# A nanobody against a YdcH family protein

The target is a small, largely helical YdcH family protein from Polyangiaceae. The site spans its N-terminal tail and two helical stretches, both rich in charged side chains.

Target sequence: MMKRVTETDSDAERLNHAEMRHRELDERLAELGRHAYLTPSEQLEMAELKKQKLKAKDEIHALRQRTS

Starting nanobody: QVQLVESGGGSVQAGGSLRLSCAASGSFVGIYAMGWFRQAPGKEREGVAALDLVNLERYYADSVKGRFTVSLDNAKNTVYLQMNSLKPEDTALYYCAALRLGTTGGYEEENFNYWGQGTQVTVSA

Numbering runs sequentially along each chain, without an antibody scheme. All structures and binding outcomes here are computed, and none has been tested experimentally. Each trial mutates the parent, meaning the best design so far.

## The target's tail and the surface around Lys55

Trial 1 tests Y59G/L101P, and the result is predicted to bind far more loosely than the parent. In the parent, Tyr59 of CDR2 lies against the target's Met2, Lys3 and Arg4, while Leu101 of CDR3 rests on the target's Glu48. The variant cannot be placed reliably. Glycine removes a broad ring and proline constrains the backbone, so either could be responsible.

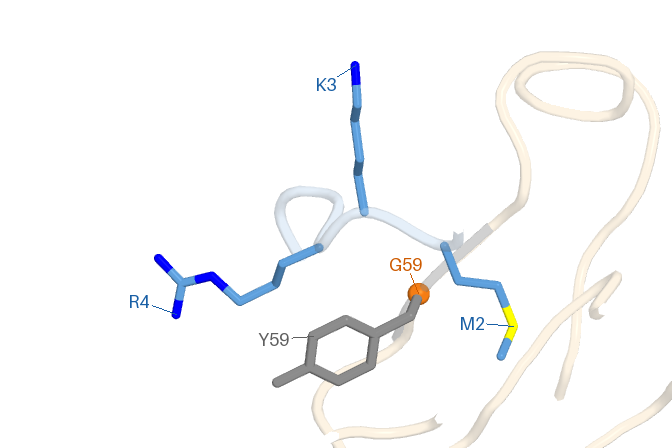
Y59G laid onto the parent's pose near target Met2, Lys3 and Arg4, with the old side chain gray, the new residue orange and the target blue. In every panel, a dashed line is a polar contact in that particular model; the text counts only contacts that most of the models share.

The Y32I/Y107V variant of trial 2 looks neither better nor worse than the parent in the prediction. Tyr32 of CDR1 packs against the target's Gln52 and hydrogen-bonds to Lys55, whereas isoleucine only grazes Gln52. The binder also loses contacts at Ile31, Asp52 and Val54. However, Val107 and Phe37 settle against the target's Met2, and Leu101 reaches its Leu49. These hydrophobic gains may offset the losses, but the mutations are not kept.

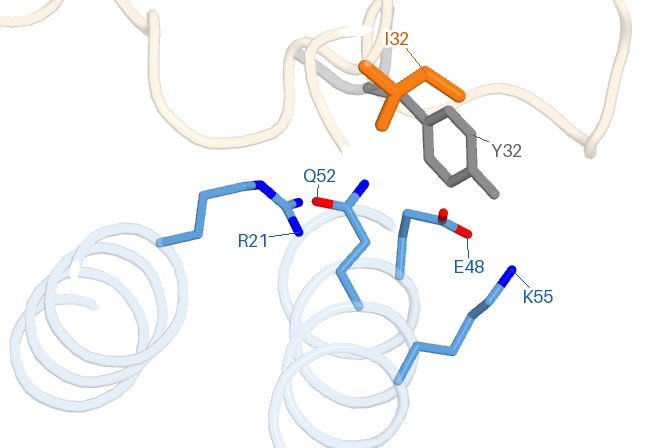
Y32I with target Arg21, Glu48, Gln52 and Lys55.

For D52E, in trial 3, predicted affinity stays about level. The binder's Asp52 in CDR2 forms a salt bridge with the target's Lys55, and glutamate does the same. The flexible lysine can probably accommodate either length of acid. The parent keeps aspartate.

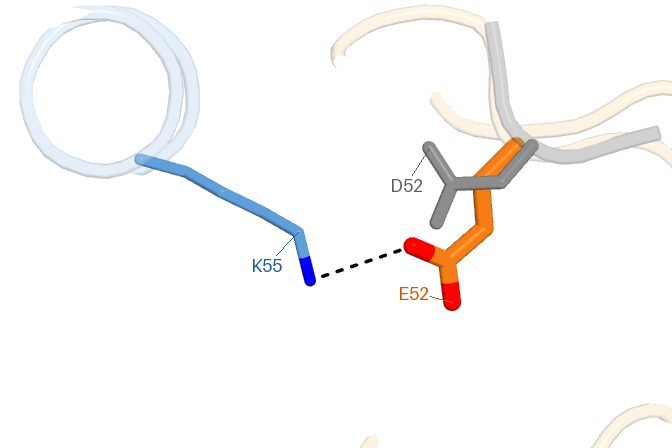
D52E with target Lys55.

## CDR1, CDR3 and the helix from Glu45 to Glu59

Trial 4 evaluates G30D/G102V, which is predicted to bind more tightly and becomes the parent. Gly30 only brushes the target's Arg21, Leu49 and Gln52, and its replacement sits near the target's Glu45, a pairing that should repel. Val102 lightly touches the target's Glu48 and Lys51, where glycine grazed only Glu48.

Nearby, the binder's Tyr32 trades its hydrogen bond to Lys55 for packing on Glu48. Its Leu53 gains a backbone hydrogen bond to the target's Arg21, while Val29 leaves the target's Arg28. Replacing two glycines may steady the loops, but neither mutation can be credited alone.

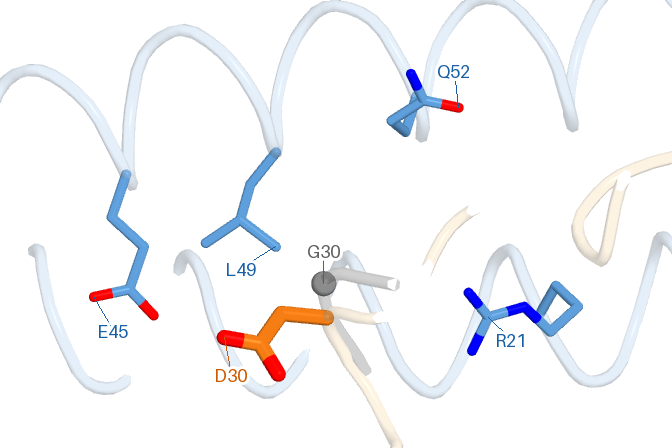
G30D with target Arg21, Glu45, Leu49 and Gln52.

The I31L/N111D variant of trial 5 looks like a much worse binder in the model. Ile31 in CDR1 makes a backbone hydrogen bond to the target's Arg21, whereas leucine merely skims Arg21 and Gln52. The binder's Asp30 gains a backbone hydrogen bond to that glutamine, and CDR3 position 111 has no lasting contact in either form. Isoleucine's branching near the backbone may help shape CDR1, though the added charge could also matter.

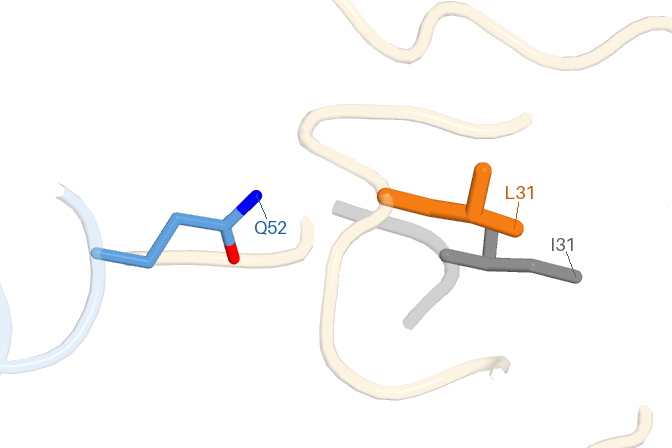
I31L with target Gln52.

With L101P/G106S, in trial 6, predicted affinity falls steeply. Leu101's packing against the target's Glu48 dwindles to a touch with proline, and binder position 106 stays clear of the target. The binder's Glu57 also ends up near the target's like-charged Glu7. Both variants carrying Pro101 fare badly, which casts suspicion on it without isolating it.

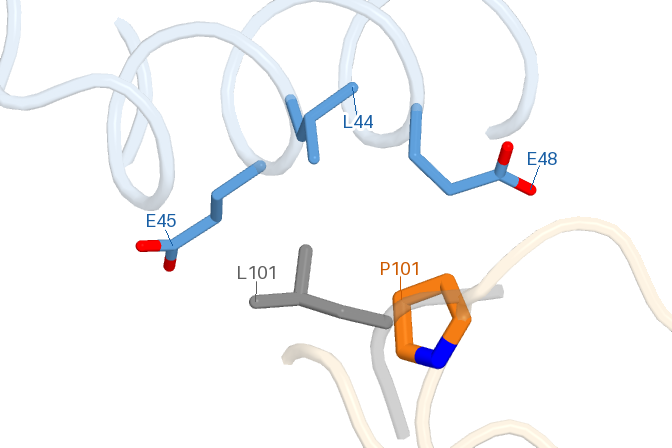
L101P with target Leu44, Glu45 and Glu48.

Trial 7 tests L99K, and the result is predicted to bind far more loosely. Neither side chain at this CDR3 position holds a contact with the target. Yet the binder's Ile31 loses its bond to Arg21, and Tyr32 leaves Glu48 and Gln52, while Leu101 picks up Gln52. Leu99 probably supports the binding loops from behind, a job poorly suited to a charged side chain.

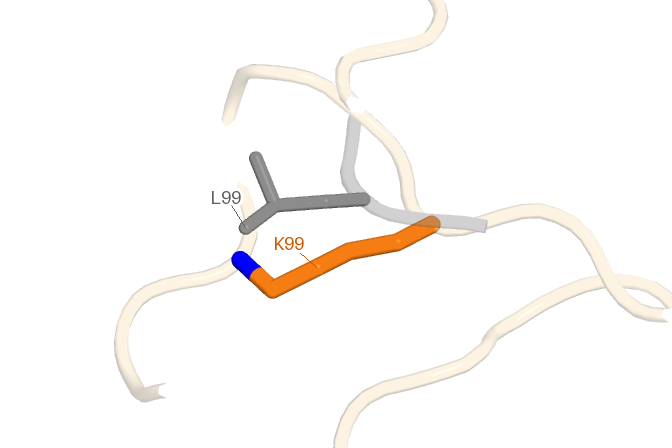
L99K, with no target residue close enough to draw.

The D30P/N55Y variant of trial 8 looks much worse than the parent in the prediction. Pro30 removes the like-charge pairing with the target's Glu45 and makes a backbone hydrogen bond to Gln52. In CDR2, Tyr55 covers the target's Lys55 as well as the Glu59 that asparagine contacts. CDR3 also gains contacts with the target's Lys51, Gln52 and Lys55.

The binder meanwhile loses Tyr32's packing on Glu48, Asp52's salt bridge and Leu53's bond to Arg21. New contacts may be poor compensation when they displace established ones.

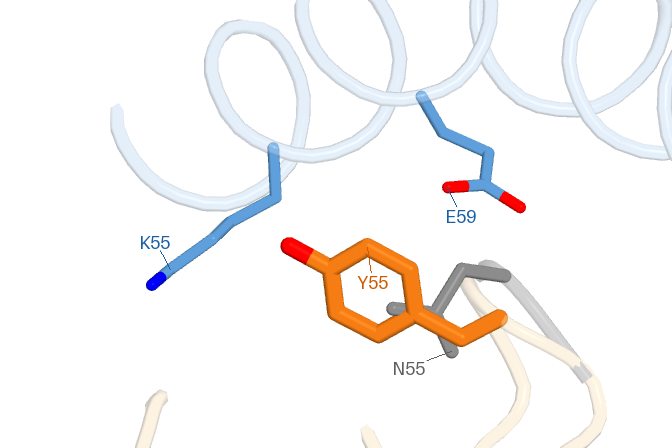
N55Y with target Lys55 and Glu59.

## CDR2 and the two helical stretches

For V54I/T104S, in trial 9, predicted affinity improves, and both mutations pass into the parent. Val54 in CDR2 packs against the target's Gln52, Lys55 and Ala56. Isoleucine keeps these and also reaches Arg21 on the other helical stretch. Long polar side chains have hydrocarbon stems, which suit an aliphatic neighbor. CDR3 position 104 makes no stable contact as threonine or serine.

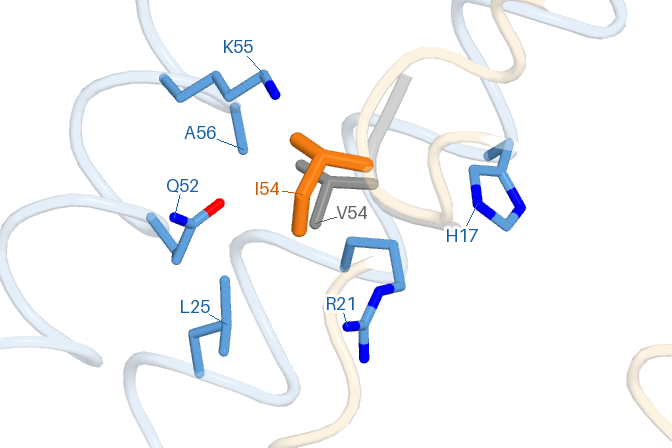
V54I with target His17, Arg21, Leu25, Gln52, Lys55 and Ala56.

Trial 10 evaluates Y32K/I54V, which is predicted to bind far more loosely. Lys32 holds no contact where tyrosine covered the target's Glu48 and Gln52, and Val54 only grazes its surroundings. The binder loses the Ile31 and Leu53 bonds to Arg21 and the Asp52 salt bridge, although CDR3 gains packing on the target's Gln52 and Leu44. An acid nearby evidently does not guarantee lysine a partner.

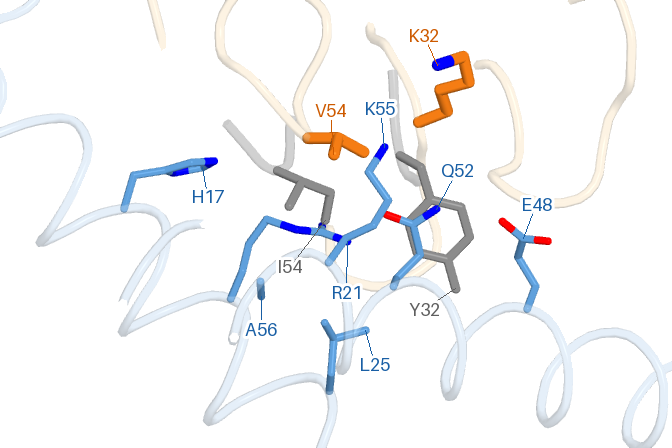
Y32K/I54V with target His17, Arg21, Leu25, Glu48, Gln52, Lys55 and Ala56.

The L56F variant of trial 11 looks like a far worse binder in the model. Leu56 in CDR2 nestles against the target's Arg14 and His17, and with phenylalanine no dependable complex emerges. The larger, rigid ring probably does not fit there.

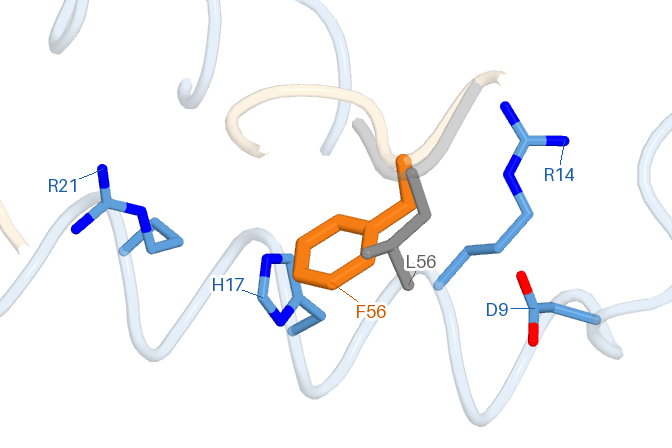
L56F laid onto the parent's pose near target Asp9, Arg14, His17 and Arg21.

With I54V alone, in trial 12, predicted affinity declines. Valine still packs against the target's Gln52, Lys55 and Ala56 but no longer against Arg21. Because Ser104 remains, this trial isolates a benefit from isoleucine, plausibly through fuller packing. The milder loss also suggests that Lys32 contributed to the drop in trial 10.

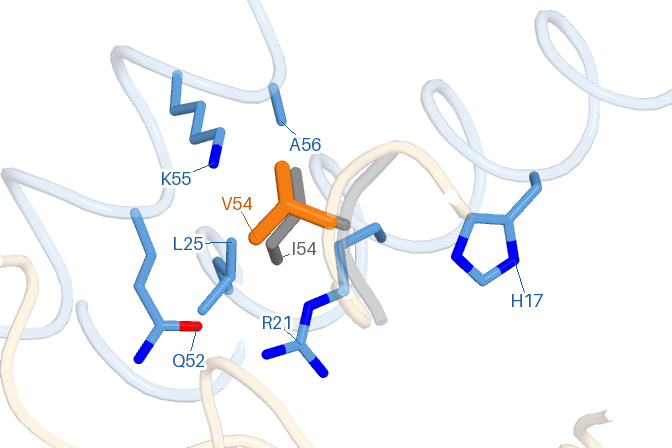
I54V with target His17, Arg21, Leu25, Gln52, Lys55 and Ala56.

## Charged positions and their neighbors

Trial 13 tests R100T, which is predicted to bind more tightly and is carried forward. Arg100 in CDR3 forms a salt bridge with the target's Glu45 in the starting design, but in this parent it only brushes Glu48, as threonine does. After the mutation, the binder's Asp30 packs against Glu45 and Leu101 reaches the target's Leu44. Removing a long, underused side chain may let the loops settle closer. Ile54 loses its packing on Arg21, so that particular contact appears dispensable.

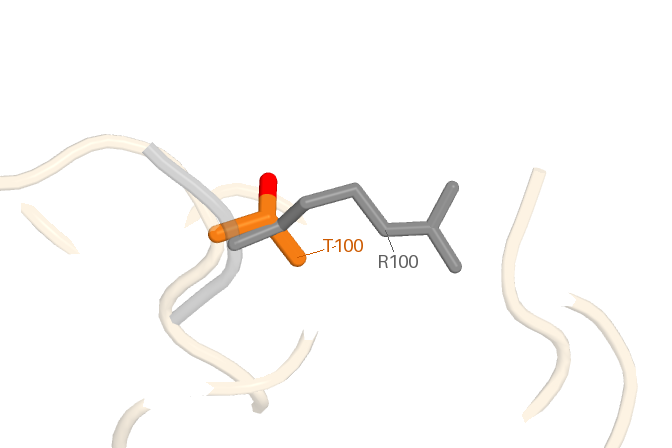
R100T, with no target residue close enough to draw.

The R58D variant of trial 14 looks far worse than the parent in the prediction. Arg58 in CDR2 pairs backbone to backbone with the target's Val5 and forms a salt bridge with Asp9. With aspartate, the binding arrangement is too uncertain to describe. The charge reversal would put an acid near the target's Glu7 and Asp9, making repulsion a likely cause.

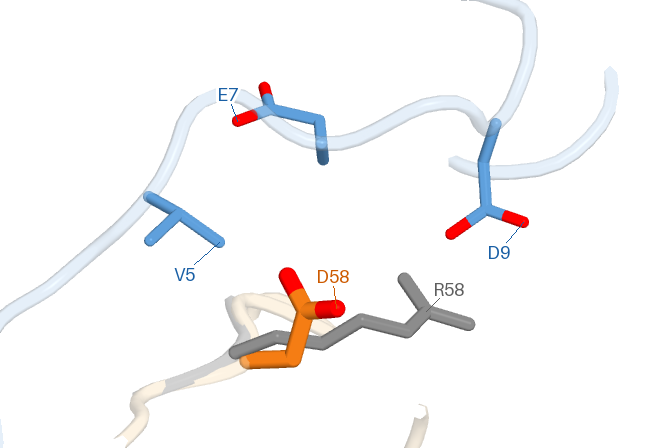
R58D laid onto the parent's pose near target Val5, Glu7 and Asp9.

For Y32S/L56V, in trial 15, predicted affinity drops sharply. The parent's Tyr32 covers the target's Glu48 and Gln52, and its Leu56 rests on His17. The variant yields no trustworthy pose. Shrinking both side chains probably weakens packing on both helical stretches, though their shares cannot be separated.

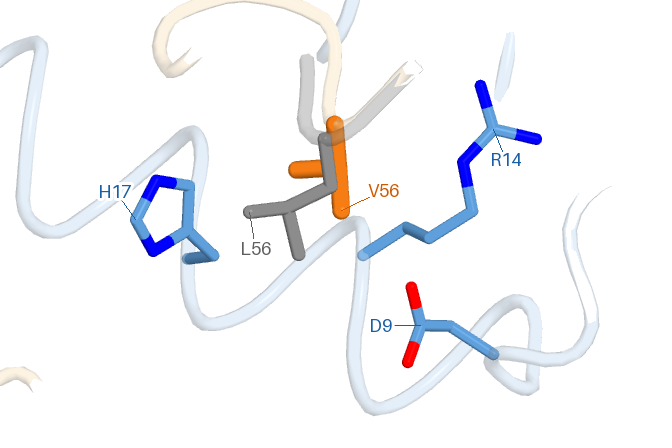
L56V laid onto the parent's pose near target Asp9, Arg14 and His17.

Trial 16 evaluates Y32A/D52Y, which is predicted to bind far more loosely. Ala32 keeps contact with the target's Gln52 but loses Glu48. Tyr52 just grazes the target's Lys55, replacing a salt bridge with an uncharged ring, and the binder's Leu53 loses its bond to Arg21. Lost packing and lost charge pairing may both contribute.

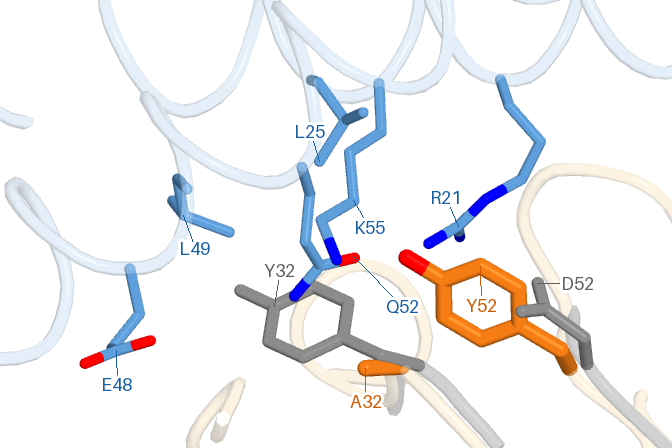
Y32A/D52Y with target Arg21, Leu25, Glu48, Leu49, Gln52 and Lys55.

## The interface as a whole

The best design comes from trial 13 and carries G30D/V54I/R100T/G102V/T104S. It is predicted to bind far better than the starting nanobody, with a confidently modelled interface.

Final nanobody: QVQLVESGGGSVQAGGSLRLSCAASGSFVDIYAMGWFRQAPGKEREGVAALDLINLERYYADSVKGRFTVSLDNAKNTVYLQMNSLKPEDTALYYCAALTLVTSGGYEEENFNYWGQGTQVTVSA

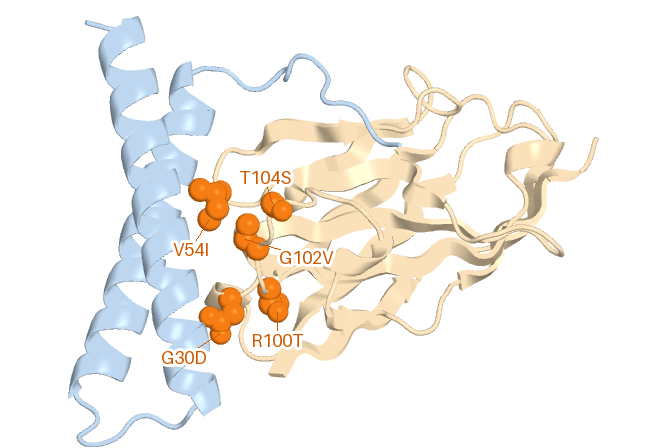
The final complex, with the target pale blue, the binder pale orange and the side chains that differ from the start as orange spheres.

The predictions favor a binder that holds the target's tail and both helical stretches together. Along the tail, binder residues Glu57 to Tyr60 supply backbone pairing, aromatic packing and salt bridges to the target's Arg4 and Asp9. The framework helps, with Phe37 on Met2 and Asp62 on Lys3. Position 58 should keep its positive charge rather than take an acid.

Against the helices, the predictions favor aliphatic side chains of the right size: isoleucine at binder position 54, leucine at 56 against the target's His17, and leucine at 101 against its Leu44 and Glu48. The backbone at binder positions 29, 31 and 53 hydrogen-bonds to the target's Arg21, and either acid at 52 pairs with its Lys55. Position 32 seems to need a sizeable uncharged side chain, with tyrosine retained and isoleucine tolerated alongside Y107V. Threonine suits position 100 better than arginine.

The clearest things to avoid are phenylalanine at 56, aspartate at 58 and lysine at 99, each predicted to be very costly alone. Proline at 101 and small or charged residues at 32 are also suspect, although they appear only in paired mutations.